A phenylalanine on a helix is the most distinctive residue of this site on a bacterial polymerase beta nucleotidyltransferase domain-containing protein. The site also includes other aromatic rings and charged side chains, and the binder is a nanobody.

Target sequence: MENKYINKLKEYILDFLENEEVKVFLFGSRAKGDNAPTSDVDIGLLPHKNGTFDRSKVSLLKEKIEDLNIPYKVEIVTFDETSNDFKKFAMKDIVIWKN

Starting nanobody: QVQLVESGGGLVQAGDSLRLSCAASGRTSGTYTMGWFRQALGKEREFVAVINWSGDIIYYTDSVKGRFTISRDNAKNTVYLQMNSLKPEDTAVYYCARSNLSSRYYLRFIPAYNYWGQGTQVTVSS

Predicted complex (target, then binder):
């Protein structure tokens, strides 16, 4: 059984970003499977190359997630704003939530 | 644009103390993590210490635990590295770095850091 809080977070994010052309994925220790039970939840967002994505929604999403009472630190990272070296490093072991 | 400037390096004898400072300027708003790295001649740059925005997450590499203390003053946009009981093997160029990531998993890795200072030399003679 998957963690109910991670499933709750996933369902909320996918609904919130339903109409956005953005890849959504889990990365970090939870995606690699070497996390502690209380590890942070690292969520990556990668806009599609020629797609539309309302970036103001990222700040709103962060605010709304606080209302979900998730008992872990949730980090949202926009990967088009990270270095190519970081993308290569972090994206080796992701779990895709939305293409 | 963010600029990071290290200061406080120098030549000291083994057993001495030094305090490094890293002042940030430019776009310094928001929450961010600060780290210290070092690079000895002919070696790879290595992690030394990291402190998050609130100061409640601090990590050190094993070789400096108990001797070095990282701290920050957010009002001054400055991070410090107090280096006590210095050893010749602490000789290196010390770099300050900044990351917008708050994920603890990546904080010890160079690719997580977006901004770097120019470095300050610390030389510890026997």

All structures here are generated by a model, and all binding effects are predicted from them rather than measured. The starting nanobody has no reliably modelled position on the target. Each step mutates the incumbent, the best design so far, with residues numbered sequentially along each chain rather than by an antibody scheme.

Q: What happens with W53L in CDR2 and S103L in CDR3?

A: The pair is predicted to be beneficial and gives the new incumbent. A defined complex emerges, with binder L103 against target F27, D42, E75, V77 and F86, while binder L53 makes no lasting contact. Leucine plausibly anchors the loop on these partly nonpolar surroundings, though neither mutation is tested alone.

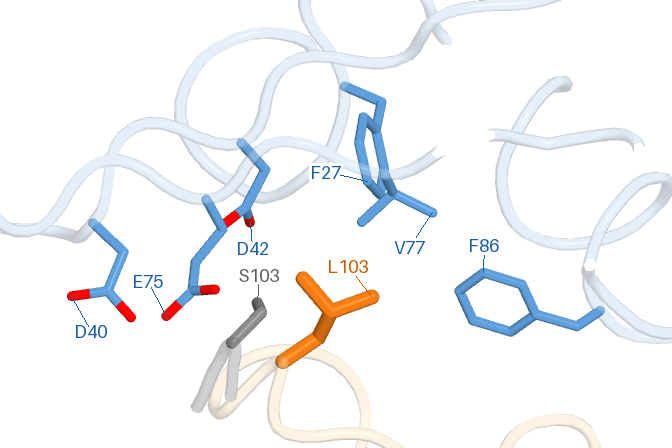
S103L among target F27, D40, D42, E75, V77 and F86, with the old side chain gray, the new one orange and target residues blue. Only one of the repeated predictions is pictured each time, with dashes for its possible hydrogen bonds; the discussion ignores those that don't recur across predictions.

Q: How does Y106N in CDR3 fare?

A: It ranks far worse and is dropped. Binder Y106 lies against target F27, G28, F86, F89 and A90 and hydrogen-bonds to the G28 backbone. With asparagine the model cannot place the nanobody reliably, probably because a small amide cannot fill this aromatic patch.

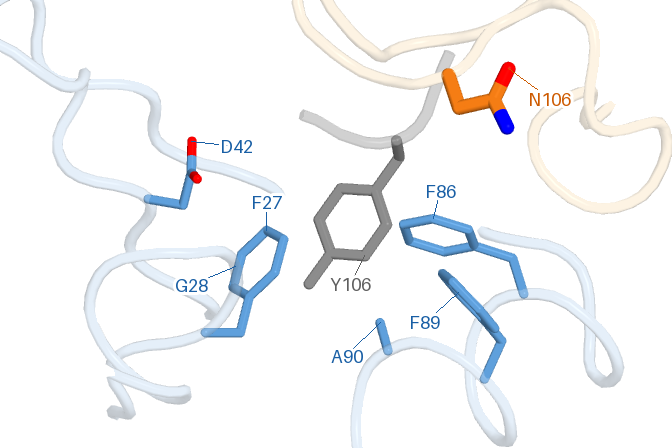
Y106N with target F27, G28, D42, F86, F89 and A90.

Q: What does N52S do in CDR2?

A: It is predicted to be neutral, so the incumbent stays. Neither asparagine nor serine touches the target consistently, which fits the lack of effect.

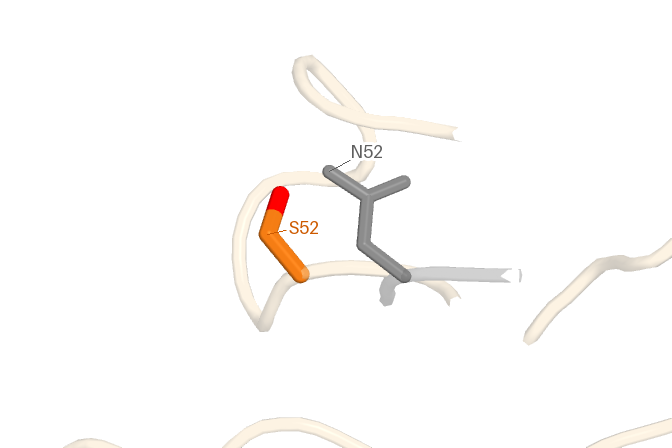
N52S, with no target residue near enough to draw.

Q: What follows from L53W in CDR2 with S102T, L103S and F109S in CDR3?

A: The set is expected to reduce affinity sharply and is discarded. In the incumbent, binder L103 occupies the patch around target F27 and V77, binder F109 meets target F89, and binder S102 grazes target K73 and E75. The variant has no dependable placement. Undoing the first step is a likely cause, but the other mutations may contribute.

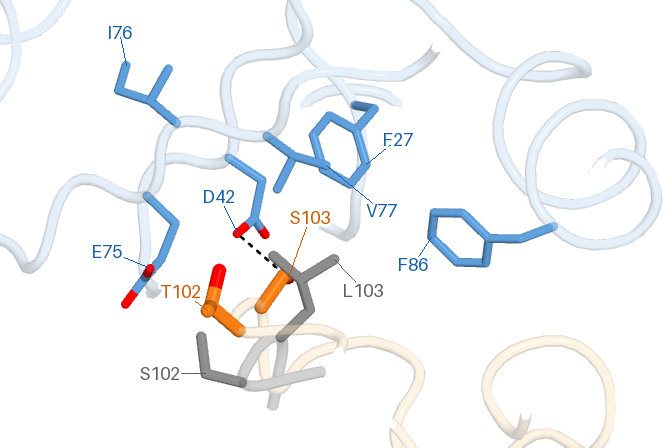
L103S and S102T with target F27, D42, E75, I76, V77 and F86.

Q: How does T33N in CDR1 combine with L101I, S102L and L103S in CDR3?

A: The variant ranks about the same and is not kept. Binder S103 trades leucine's packing for a hydrogen bond to target D42. Binder I101 still meets target F86, binder L102 brushes target D40 and E75, and position 33 stays out of contact.

Elsewhere, binder R104 and P111 gain backbone hydrogen bonds to target D40 and S83 respectively, and binder F109 reaches target F86, while P111 leaves target F89. These gains may offset the lost leucine.

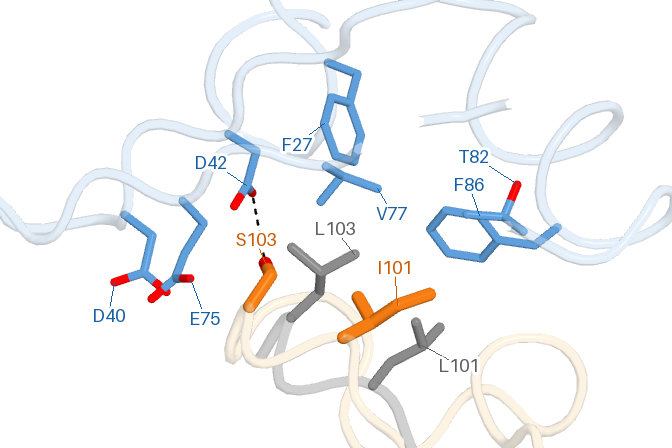
L103S and L101I with target F27, D40, D42, E75, V77, T82 and F86.

Q: What is the effect of F109D in CDR3?

A: It is predicted to strengthen binding and is carried forward. Both side chains rest against target F89, so the contacts do not explain the gain. The model evidently needs no aromatic ring at this position.

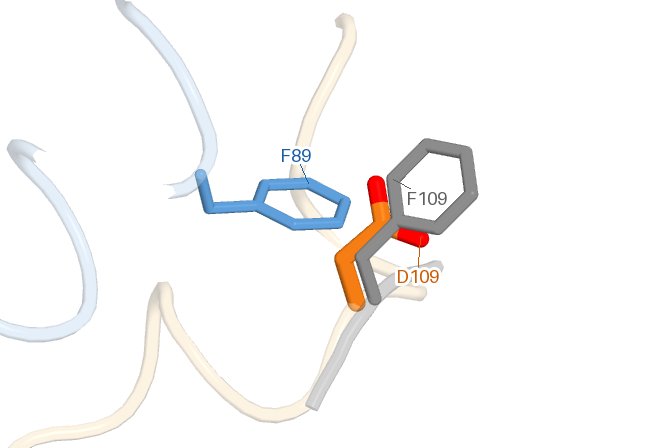
F109D beside target F89.

Q: What comes of G30S in CDR1, G55R in CDR2, and R104L and L107I in CDR3?

A: This design is more likely to bind, by the model, and becomes the incumbent. Where glycine makes no stable contact, binder R55 forms salt bridges with target D40 and E75 and lies along K73. Binder R104 also pairs with D40, but close to the like charge of K73, and its replacement leucine only skims D40.

Moving the positive charge to CDR2 may therefore suit the acidic patch better. Binder S102 loses a hydrogen bond to target E75, and binder positions 30 and 107 remain out of contact.

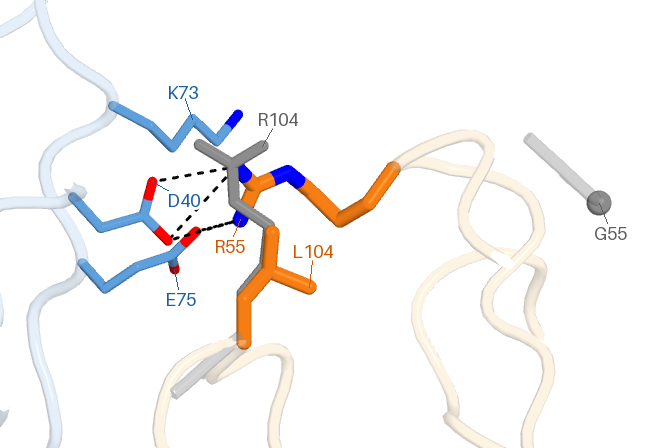
G55R and R104L with target D40, K73 and E75, the old binder laid onto the new pose.

Q: Where does T33S in CDR1 leave the design?

A: Predicted binding is essentially unchanged, and the incumbent keeps threonine. Neither residue engages the target. Binder S102 regains its hydrogen bond to target E75, which suggests that this bond counts for little.

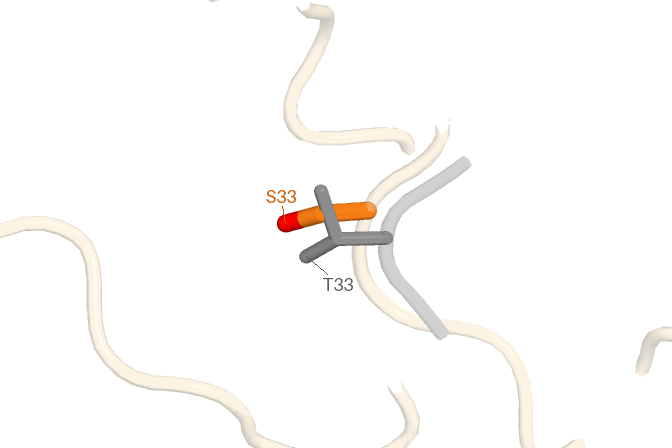
T33S, with no target residue within drawing range.

Q: How do L101I, L103G, Y106F and P111L, all in CDR3, perform together?

A: They are predicted to be strongly deleterious and are rejected. No credible complex remains to preserve the incumbent's contacts, including binder L101 on target F86 and binder P111 on target D85 and F89. Glycine removes the side chain that meets target F27, E75, V77 and F86, and phenylalanine lacks the hydrogen-bonding hydroxyl of binder Y106. Either loss could matter, but this step cannot apportion blame.

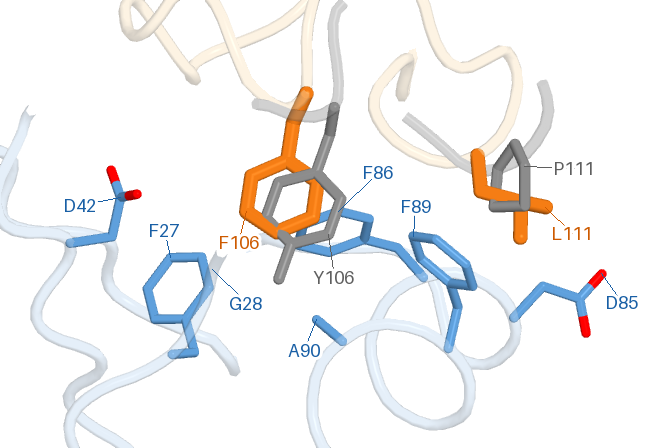
Y106F and P111L with target F27, G28, D42, D85, F86, F89 and A90.

Q: What about R55G in CDR2 with L101I, S102L and L103S in CDR3?

A: The combination ranks far worse, leaving the incumbent in place. The salt bridges to target D40 and E75 vanish, binder S103 exchanges packing for a hydrogen bond to target D42, and binder P111 leaves target D85. Binder I101 touches target T82 as well as F86, while position 102 still only grazes target E75.

The same CDR3 mutations are tolerated alongside T33N in an earlier incumbent. The missing arginine and the absence of those compensating contacts may explain the difference.

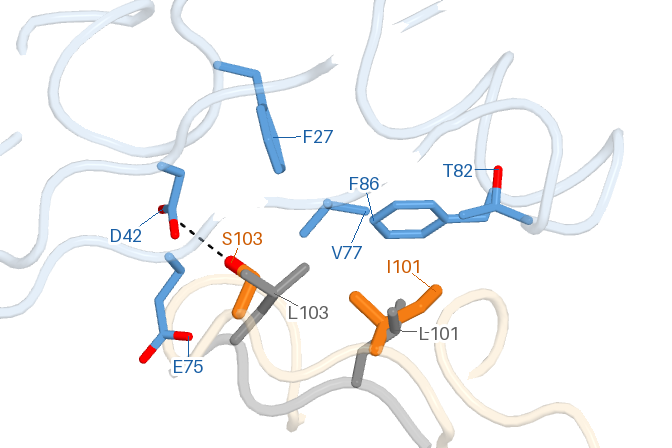
L103S and L101I with target F27, D42, E75, V77, T82 and F86.

Q: What results from L103R and D109I in CDR3?

A: By the model, the variant is much less likely to bind, and it is set aside. Its placement becomes uncertain, with neither binder 103's packing nor binder 109's contact with target F89 assured. A long, charged arginine probably fits poorly beside target F27, V77 and F86 despite nearby acids, although D109I may share responsibility.

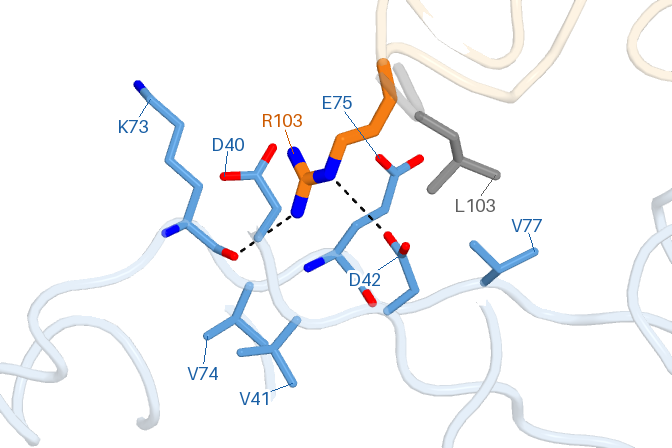
L103R with target D40, V41, D42, K73, V74, E75 and V77.

Q: How does CDR3 respond to L101F, L103F, D109V and A112M?

A: These mutations are predicted to weaken binding greatly, and none is retained. Binder position 101 shifts from target F86 to V77 and T82, while the other mutated positions keep their partners. Extra bulk around F86 may crowd the interface, but the contacts alone do not account for so large a drop.

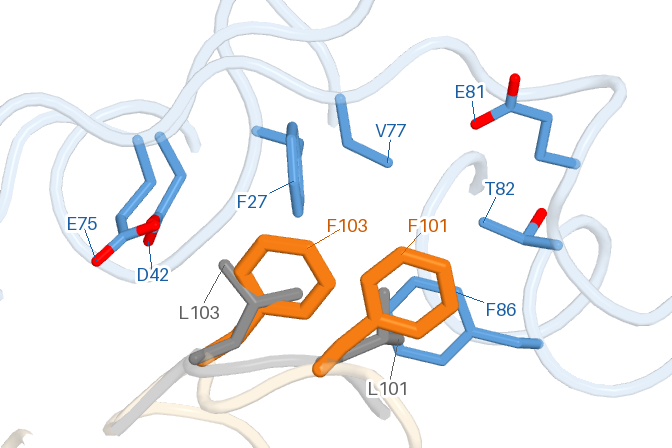
L103F and L101F with target F27, D42, E75, V77, E81, T82 and F86.

Q: What do L101P and Y106M do in CDR3?

A: They are expected to reduce affinity substantially, so the incumbent stands. Both original residues touch target F86, and without them the model finds no convincing arrangement. Proline may distort the loop, and methionine offers neither tyrosine's ring nor its hydroxyl.

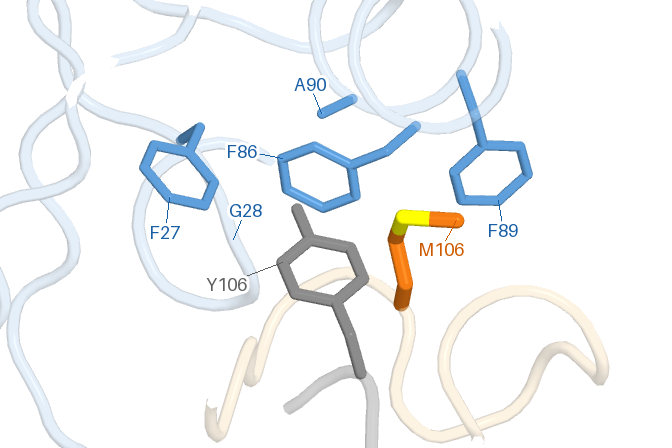
Y106M with target F27, G28, F86, F89 and A90.

Q: What does R55G in CDR2 do on its own?

A: It ranks worse, and arginine stays. Glycine gives up the salt bridges to target D40 and E75 and the contact with K73, so this step isolates a predicted contribution from binder R55. The drop is smaller than when L101I, S102L and L103S accompany it, implying that those mutations together also carry a cost in this background.

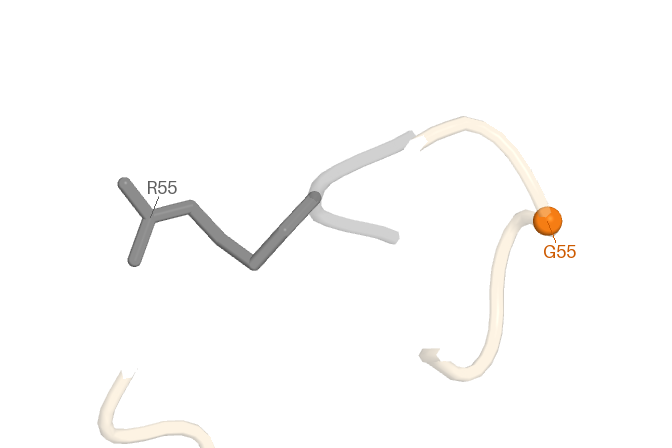
R55G, the old binder laid onto the new pose, with no target residue close enough to draw.

Q: How do the neighbouring CDR3 mutations Y105L and Y106W fare?

A: The pair is predicted to be highly deleterious and is dropped. Binder Y105 lies against target G28, S29, K32 and D34, hydrogen-bonding to D34, and binder Y106 occupies the aromatic patch. The variant has no trustworthy pose. Leucine cannot make a side-chain hydrogen bond and tryptophan may be too large, though their effects are not separated.

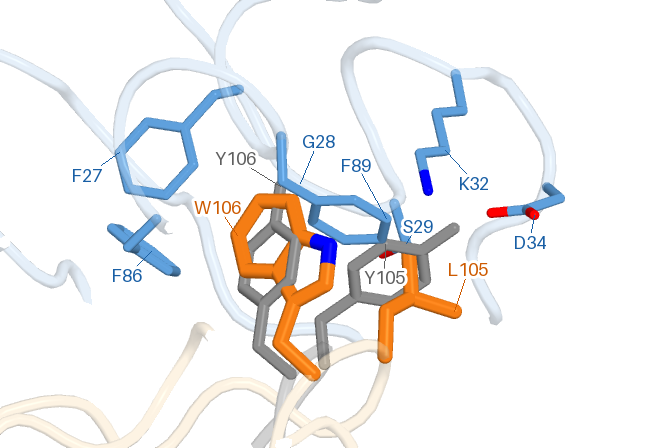
Y106W and Y105L with target F27, G28, S29, K32, D34, F86 and F89.

Q: What happens with R55N in CDR2 and A112W in CDR3?

A: Predicted binding weakens greatly, and the incumbent remains. The model no longer settles on a complex. Asparagine lacks the charge to pair with target D40 and E75, and tryptophan may clash where the small binder A112 meets target F86.

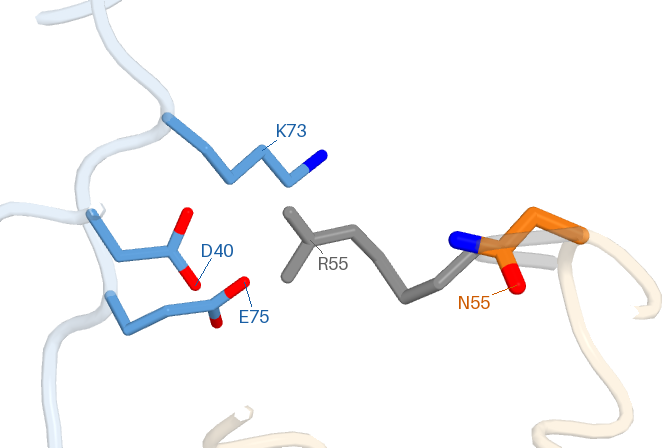
R55N with target D40, K73 and E75, the variant laid onto the earlier design's pose.

The best design overall carries G30S, W53L, G55R, S103L, R104L, L107I and F109D. It ranks far better than the start, and its interface is predicted with confidence.

Final nanobody: QVQLVESGGGLVQAGDSLRLSCAASGRTSSTYTMGWFRQALGKEREFVAVINLSRDIIYYTDSVKGRFTISRDNAKNTVYLQMNSLKPEDTAVYYCARSNLSLLYYIRDIPAYNYWGQGTQVTVSS

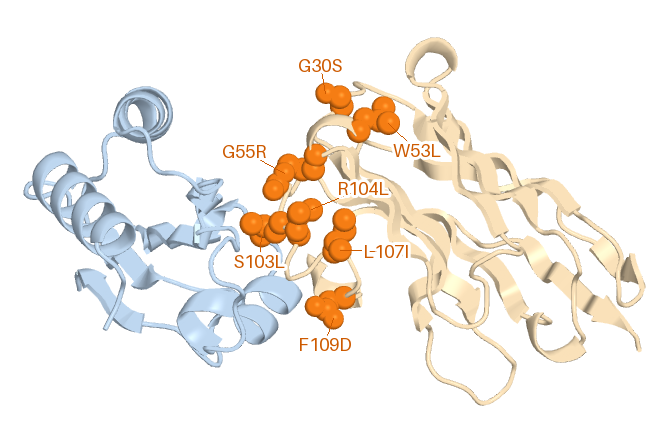
The whole final complex, with the target pale blue, the binder pale orange and side chains that differ from the start as orange spheres.

The predictions favor a CDR3 that covers target F27, F86 and F89 with closely fitting side chains. Leucine suits binder 103, where serine is tolerated only in a variant with other new contacts. Tyrosines at binder 105 and 106 combine packing with hydrogen bonds to target D34 and the G28 backbone, with the firmer evidence at 106. Binder L101, P111 and A112 complete the cover, and aspartate ranks above phenylalanine at 109. From CDR2, the model favors arginine at 55 to pair with target D40 and E75.

Conservative mutations at binder 33 and 52 make little predicted difference. The predictions argue against replacing Y106 or removing R55 and, on the evidence of combined mutations only, against glycine or arginine at 103 and added bulk around target F86.